The target was an IS110 family transposase from Bacillaceae, possibly a single domain of it, with this sequence: MDFTQNERLKQINEQTLIIGIDIAKHKHVARAIDDRGIDLSKRLIFPNSKEGFKLLLEWAKDLSVQTSRPNLLIGMEPTGHYWMNLAYFLKTHGESPVVVNPMKVK

The starting design was a minibinder of 91 residues: SLQEEKSRLLDEGMELFRELEEARGDPRKFRRVRRQARRKVKRLVEIIAEGSPDPKPEVRMYKYAYQLQFPGVVAVVEELFKEAMRAAGLQ

The two are predicted to dock like this:
Amino acid sequence: MDFTQNERLKQINEQTLIIGIDIAKHKHVARAIDDRGIDLSKRLIFPNSKEGFKLLLEWAKDLSVQTSRPNLLIGMEPTGHYWMNLAYFLKTHGESPVVVNPMKVK
Amino acid sequence: SLQEEKSRLLDEGMELFRELEEARGDPRKFRRVRRQARRKVKRLVEIIAEGSPDPKPEVRMYKYAYQLQFPGVVAVVEELFKEAMRAAGLQ
């Protein structure tokens, strides 16, 4: 990992697609915003499963193209343990998640 | 059940590695918390070795999560998971 999570959050700009995920036991909720905090889409509700994580990545890729924001920043609060499988899925699929809520850090 | 025990151990790991990271300036507390974490990681890996259809990647997943959350103790997490994997016959 080339940067601390805080350093990555400081590199947010107008080419960044910010995805914040609310973690729960059975399903998660993803919210996509731009660098000003403006919603770019309806929220995505997805199951805590590999199938759900694939939906998340497809949804994120579609938004990246639609909004011309190629730089994904995907983050979540690490409450409990229900986030661990999602974080690892993202890592193994070419993303480097942050474990802070990007919606709470400017 | 073993699945419930695994969930509890995962949550205990979050607490223990947080305490360990906070204790880096207190050698006696650090050793005590490290010992507790060693025991919990060992049991967690034992459960995974017995019950997981694919134990090695599952263990790596939890190790990664703890290292991501607690960067101040990456080396300790690595050591404890290596020890536990060796003890469980995973390599």

All structures and binding effects described here were computed, and only experiments could confirm them.

The first trial changed aspartate 11 to glutamine in the binder's first helix, and the substitution was predicted to be severely damaging. Asp11 had formed a hydrogen bond with the target's His81. With a longer, uncharged side chain there, the binder could no longer be placed reliably on the target. The starting design may have depended on that short acidic group, and it remained the baseline.

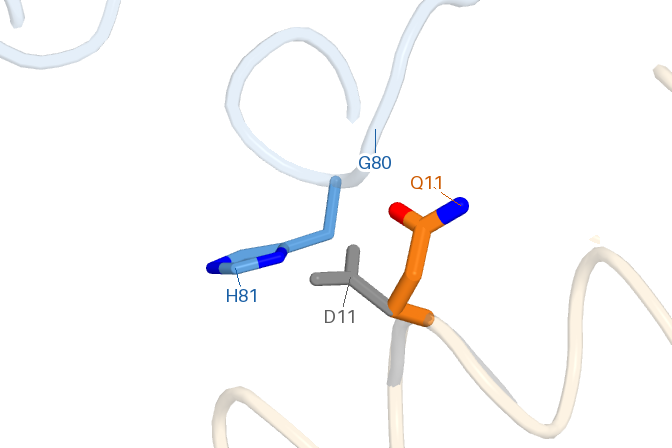
Aspartate 11 to glutamine, overlaid on the earlier pose, with the old side chain in gray, the new one in orange and the target's Gly80 and His81 in blue. Only one of the repeated predictions is pictured each time, with dashes for its possible hydrogen bonds; the description keeps to bonds found in a majority of the models.

Next came alanine 65 to leucine, in the binder's third helix, also predicted to be highly damaging. The alanine's methyl group had rested against Trp83 and Met84 of the target. The variant had no dependable binding arrangement, suggesting that leucine was too large for the space even though its hydrophobic character suited those neighbours.

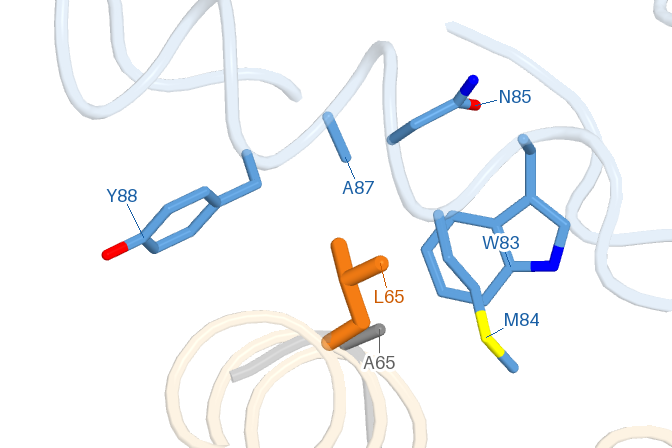
Alanine 65 to leucine, superimposed on the earlier pose beside target residues Trp83, Met84, Ala87 and Tyr88.

The third trial combined aspartate 11 to histidine with tyrosine 64 to phenylalanine, a pair predicted to be strongly damaging. His11 lost the aspartate's hydrogen bond to the target's His81 and found no lasting partner. On the third helix, Tyr64 had lain against the target's Ala87, Tyr88 and Lys91, whereas phenylalanine, lacking the hydroxyl, kept only Tyr88 and Lys91. Either loss could have contributed.

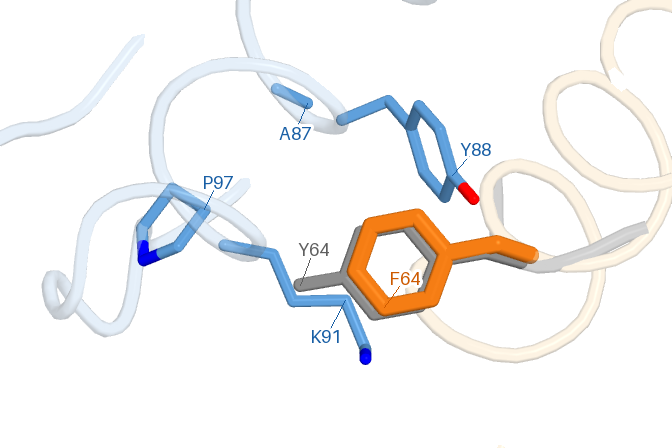
Tyrosine 64 to phenylalanine, with the target's Ala87, Tyr88, Lys91 and Pro97.

Changing arginine 60 to lysine together with methionine 61 to tyrosine, both in the third helix, was predicted to be very damaging. Arg60 had only grazed the target's Tyr88, while Met61 had nestled against Asn85 and Tyr88. No reliable complex emerged for the variant. Lysine preserved the positive charge, so the exchange of a flexible methionine for a bulky ring seemed the likelier cause, although the trial did not separate them.

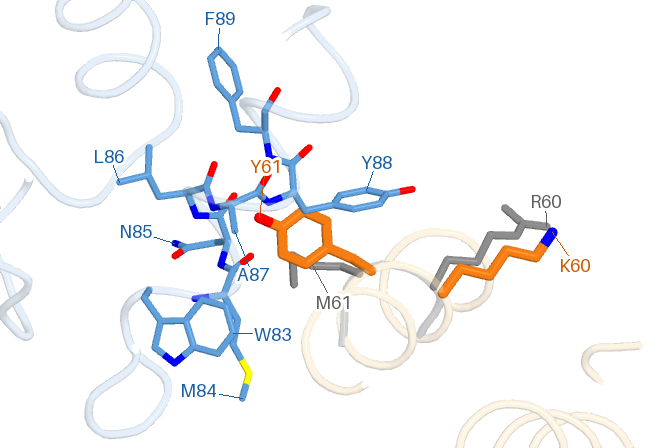
Arginine 60 to lysine and methionine 61 to tyrosine, overlaid on the earlier pose near the target's Met84, Asn85 and Tyr88.

The fifth trial paired arginine 60 to glutamate with valine 74 to alanine, and the combination was predicted to be advantageous. Glu60 brushed the target's Tyr88 as lightly as arginine had, and position 74, in the binder's fourth helix, made no consistent contact before or after. The contacts therefore did not explain the gain, which might have come from the charge reversal, the smaller side chain or both. Both substitutions entered the baseline.

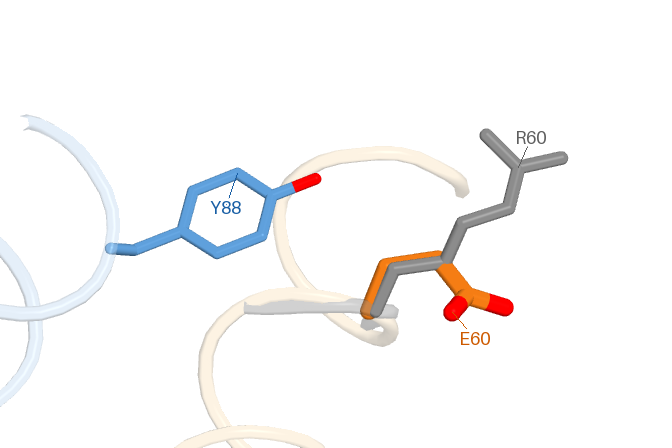
Arginine 60 to glutamate, next to the target's Tyr88.

On that new baseline, methionine 61 to glutamate with tyrosine 64 to arginine was predicted to be severely damaging. Met61 had been touching the target's Met84, Asn85 and Tyr88, and Tyr64 had covered Ala87, Tyr88 and Lys91. With both replaced, the binder's position became uncertain. Charged groups are costly to remove from water, which plausibly made them poor replacements in this largely nonpolar packing.

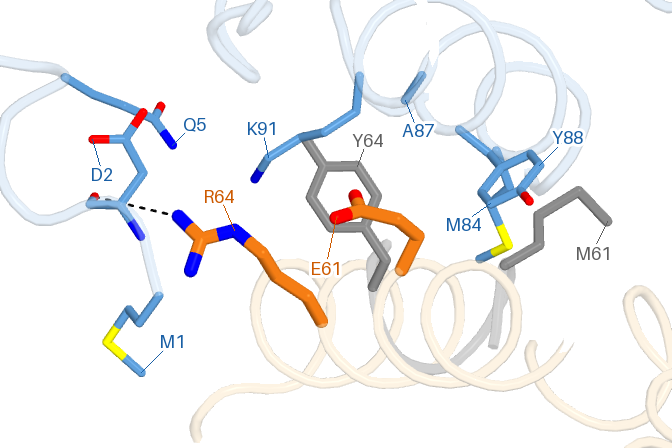
Methionine 61 to glutamate and tyrosine 64 to arginine, with target residues including Met84, Ala87, Tyr88 and Lys91.

The seventh trial took alanine 65 to isoleucine, and the predicted effect was heavily damaging. Alanine's close fit against the target's Trp83 and Met84 gave way to a complex too uncertain to interpret. Isoleucine branches nearer the backbone than leucine does, but the different shape fared poorly too, pointing to their shared bulk as the problem.

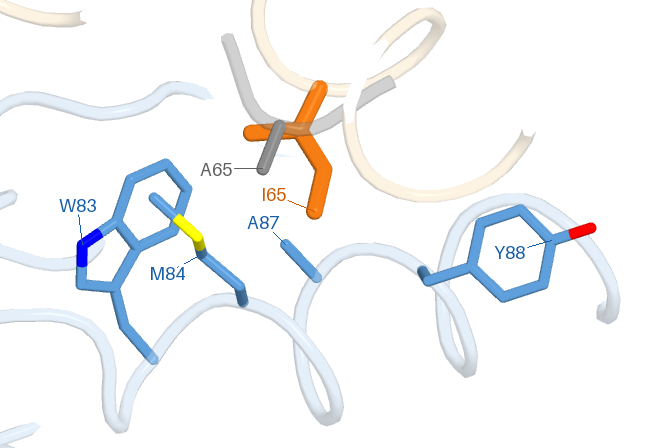
Alanine 65 to isoleucine, among the target's Trp83, Met84, Ala87 and Tyr88.

Alanine 65 to methionine followed and was predicted to be highly damaging as well. Methionine is unbranched and can bend into irregular spaces, yet it yielded no credible arrangement to replace alanine's contact with the target's Trp83 and Met84. Taken with leucine and isoleucine, it suggested that the third helix approached the target too closely here to admit a large side chain. Ala65 stayed.

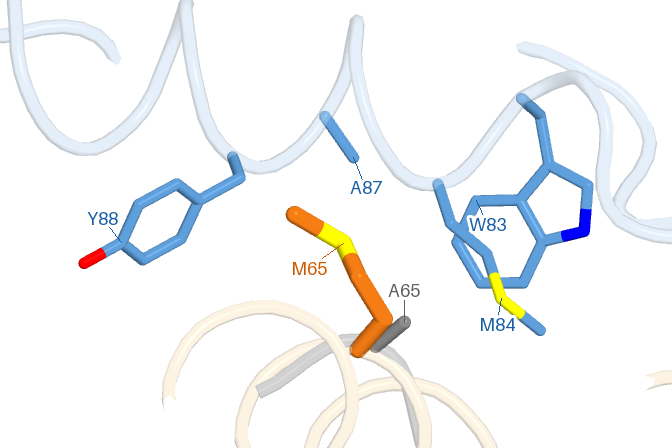
Alanine 65 to methionine, placed on the earlier pose with the target's Trp83, Met84, Ala87 and Tyr88.

In the ninth trial, tyrosine 64 to glutamine was predicted to be strongly damaging. Glutamine made a hydrogen bond to the target's Lys91 but gave up the ring's packing against Ala87, Tyr88 and Lys91. Because this substitution stood alone, it isolated the importance of Tyr64. A hydrogen bond to a flexible lysine, in competition with water, was probably worth much less than the surface an aromatic ring could cover.

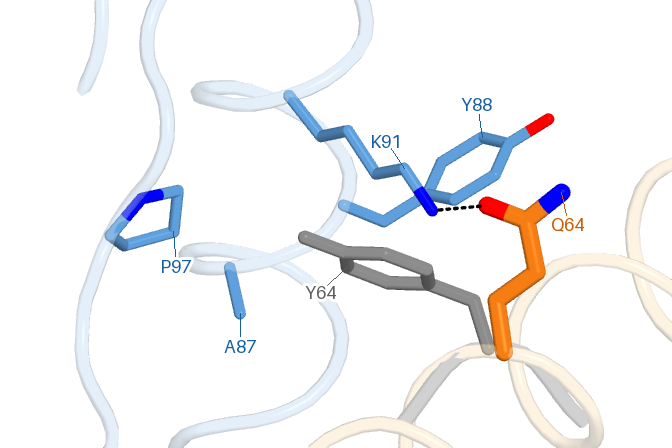
Tyrosine 64 to glutamine, facing target residues Ala87, Tyr88, Lys91 and Pro97.

For methionine 61 to asparagine, the prediction was again very damaging. Asn61 hydrogen-bonded to the target's Asn85 and still lay against Tyr88, but the methionine's packing with Met84 and Asn85 was gone. Farther along the helix, the backbone of the binder's Leu68 lost a hydrogen bond to the target's Gln5. Position 61 appeared to need a long, pliable, nonpolar side chain, a reading also consistent with the paired trials involving tyrosine and glutamate.

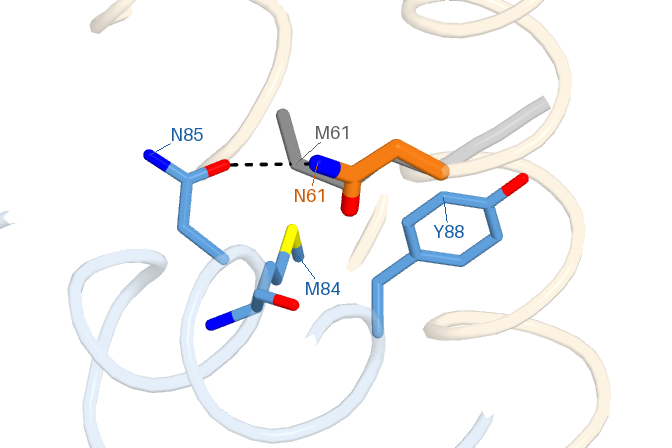
Methionine 61 to asparagine, with Met84, Asn85 and Tyr88 of the target.

The eleventh trial changed tyrosine 62 to tryptophan in the third helix, which was predicted to be damaging. Both rings leaned on the target's Met84, so the larger one gained no new partner, and the backbone hydrogen bond from binder Leu68 to target Gln5 disappeared. Accommodating the indole may have shifted the helix enough to disturb that more distant contact. The baseline kept its tyrosine.

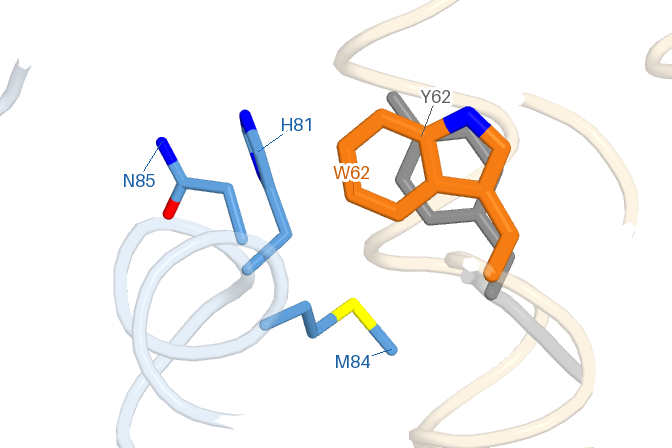
Tyrosine 62 to tryptophan, near the target's His81, Met84 and Asn85.

Proline 57 to glutamate, near the beginning of the third helix, was predicted to be advantageous. Proline had scarcely reached the target's Tyr88, whereas glutamate both lay against it and formed a hydrogen bond with it. Glutamate suits a tyrosine partner because its methylene groups can rest on the ring while its carboxylate accepts a bond from the hydroxyl. The gain probably came from adding a polar interaction without sacrificing packing, and Glu57 was carried forward.

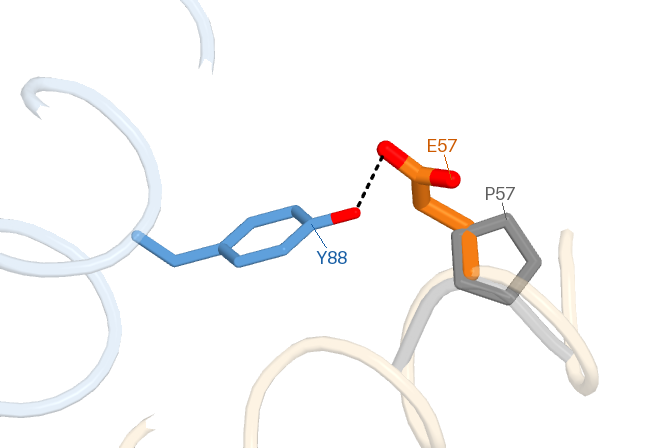
Proline 57 to glutamate, alongside Tyr88 of the target.

The thirteenth trial joined serine 7 to asparagine with tyrosine 64 to leucine, and together they were predicted to be damaging. In the first helix, Asn7 settled against the target's His81, which serine had only skimmed. Leu64 retained the target's Tyr88 and Lys91 but lost Ala87. Elsewhere, binder Met61 gained contact with target Met84, while binder Met14 parted from Trp83 and Met84, and binder Tyr66 from Met84. The losses apparently outweighed the gains, though neither substitution could be blamed alone.

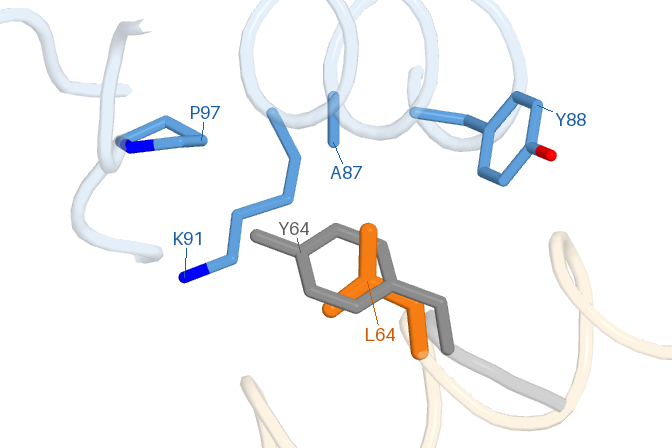
Tyrosine 64 to leucine, shown with the target's Ala87, Tyr88, Lys91 and Pro97.

Changing leucine 10 to isoleucine in the first helix was predicted to be tolerated, with no clear gain or loss. Isoleucine kept leucine's contact with the target's His81 and also reached Met84. The binder's Met61 met that same methionine, but its Tyr66 drew away from it, and its Met14 left the target's Trp83. This looked like an even redistribution of hydrophobic packing, and the baseline retained Leu10.

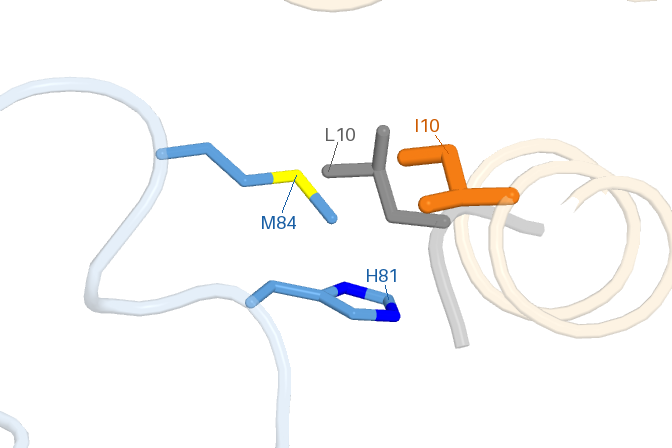
Leucine 10 to isoleucine, beside target residues His81 and Met84.

The fifteenth trial, leucine 68 to tyrosine in the third helix, was predicted to be severely damaging. Leucine had sat against the target's Val99. Tyrosine touched Gln5, Pro97 and Val99 and hydrogen-bonded to the backbone of Pro97. Binder Ser7 also gained a hydrogen bond to target His81, while binder Glu60 lost the packing it had by then made with target Tyr88. These richer contacts did not explain so large a decline. Fitting the ring may have strained the complex, and Leu68 was kept.

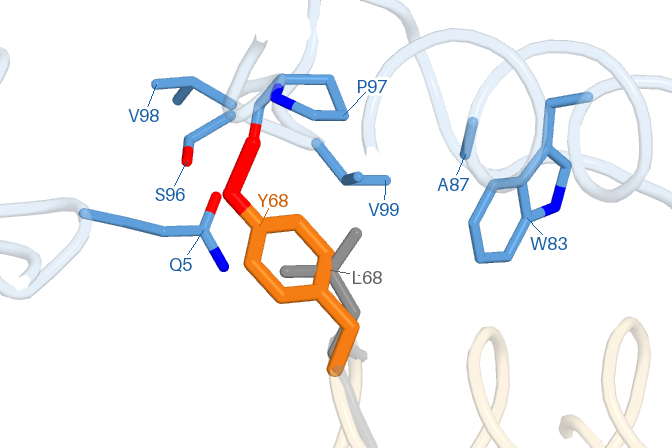
Leucine 68 to tyrosine, with target residues including Gln5, Trp83, Pro97 and Val99.

Then came leucine 10 to phenylalanine, predicted to be damaging. Like isoleucine, the ring added the target's Met84 to the existing contact with His81. Binder Met61 gained contact with Met84, but binder Met14 and Tyr66 both lost it, and Asp11 no longer hydrogen-bonded to the target's His81. Since isoleucine had been tolerated, the likely difficulty was that a larger, rigid side chain displaced its neighbours.

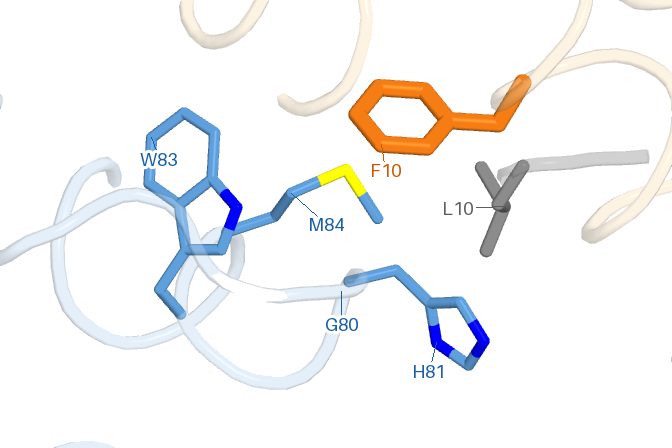
Leucine 10 to phenylalanine, near the target's Gly80, His81, Trp83 and Met84.

In the seventeenth trial, tyrosine 66 to phenylalanine in the third helix was predicted to be tolerated, leaving the design about level with the baseline. Either ring rested on the target's Met84, suggesting that the hydroxyl contributed little. The hydrogen bond between binder Asp11 and target His81 disappeared without evident cost, so its loss alone was unlikely to explain the preceding trial. The substitution was not adopted.

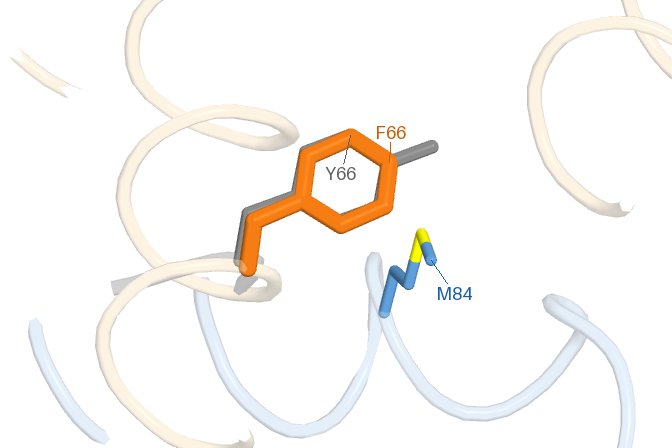
Tyrosine 66 to phenylalanine, with the target's Met84.

Glutamine 69 to alanine, toward the end of the third helix, was predicted to be advantageous. Glutamine had touched the target's Pro78 and Trp83, and alanine kept only Trp83. Meanwhile, the binder's Asp11 gained a hydrogen bond to the backbone of target His81. Removing a polar amide from nonpolar surroundings may have let the binder settle more comfortably, and alanine's preference for helices could also have helped. Ala69 became part of the baseline.

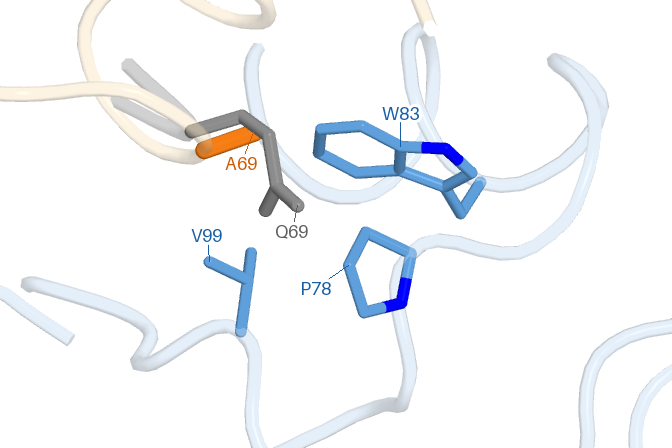
Glutamine 69 to alanine, among target residues Pro78, Trp83 and Val99.

The nineteenth trial repeated aspartate 11 to glutamine, and on this baseline it was predicted to be tolerated, with essentially no change. Asp11 had lain against the target's His81 and hydrogen-bonded to its side chain and backbone, while Gln11 made no persistent contact. The same substitution had been severely damaging in the starting design's prediction, so the intervening changes may have made the interface less dependent on this position. The baseline kept Asp11.

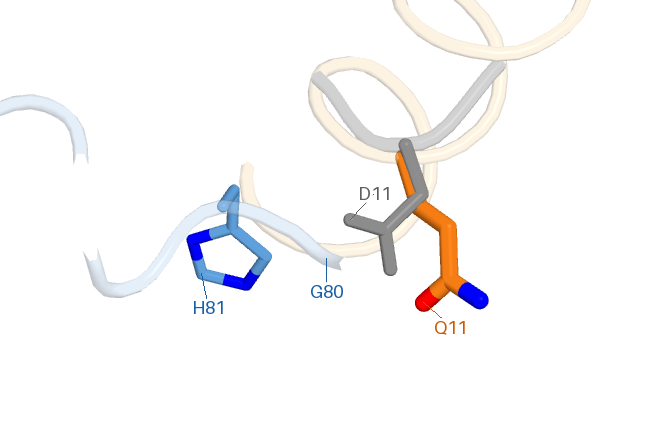
Aspartate 11 to glutamine, next to Gly80 and His81 of the target.

The best design overall thus carried proline 57 to glutamate, arginine 60 to glutamate, glutamine 69 to alanine and valine 74 to alanine. Together, these were predicted to be strongly advantageous relative to the start, and the interface was modelled with confidence.

Its sequence was: SLQEEKSRLLDEGMELFRELEEARGDPRKFRRVRRQARRKVKRLVEIIAEGSPDPKEEVEMYKYAYQLAFPGVAAVVEELFKEAMRAAGLQ

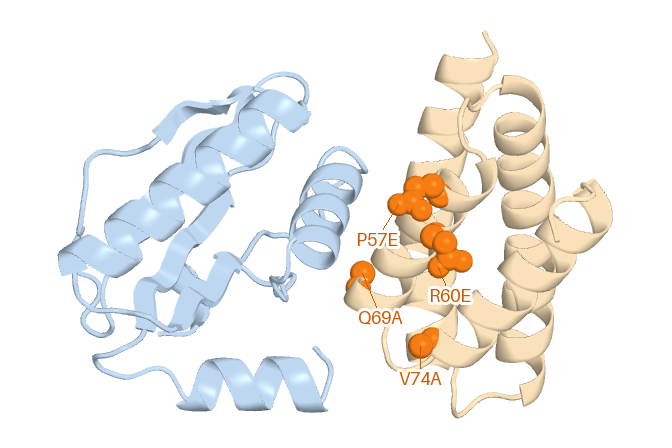
The whole final complex, with the target in pale blue, the binder in pale orange and the side chains that differ from the start as orange spheres.

Against this target, the predictions favored a binder whose third helix fitted closely over Trp83, Met84 and Tyr88. That meant a small alanine at binder position 65, a flexible methionine at 61, and a tyrosine at 64 spanning the target's Ala87, Tyr88 and Lys91. Leucine was preferred to tyrosine at 68, beside the target's Val99, and alanine to glutamine at 69, beside Trp83. Around the target's Met84, position 62 favored tyrosine over tryptophan, while 66 accepted tyrosine or phenylalanine. The first helix supplied a medium-sized aliphatic residue at 10, along with Met14, which covered the target's Pro78, Trp83 and Met84 but was never varied.

Polar groups were favored where they supplemented this packing, as Glu57 did at the target's Tyr88. Asp11 bonded to the target's His81, though its predicted importance depended on the rest of the binder, and Glu60 and Ala74 were supported only as a pair. The predictions argued against extra bulk at 65, larger rings at 10, 62 and 68, and trading the packing at 61 or 64 for a polar side chain, even one that made a new hydrogen bond.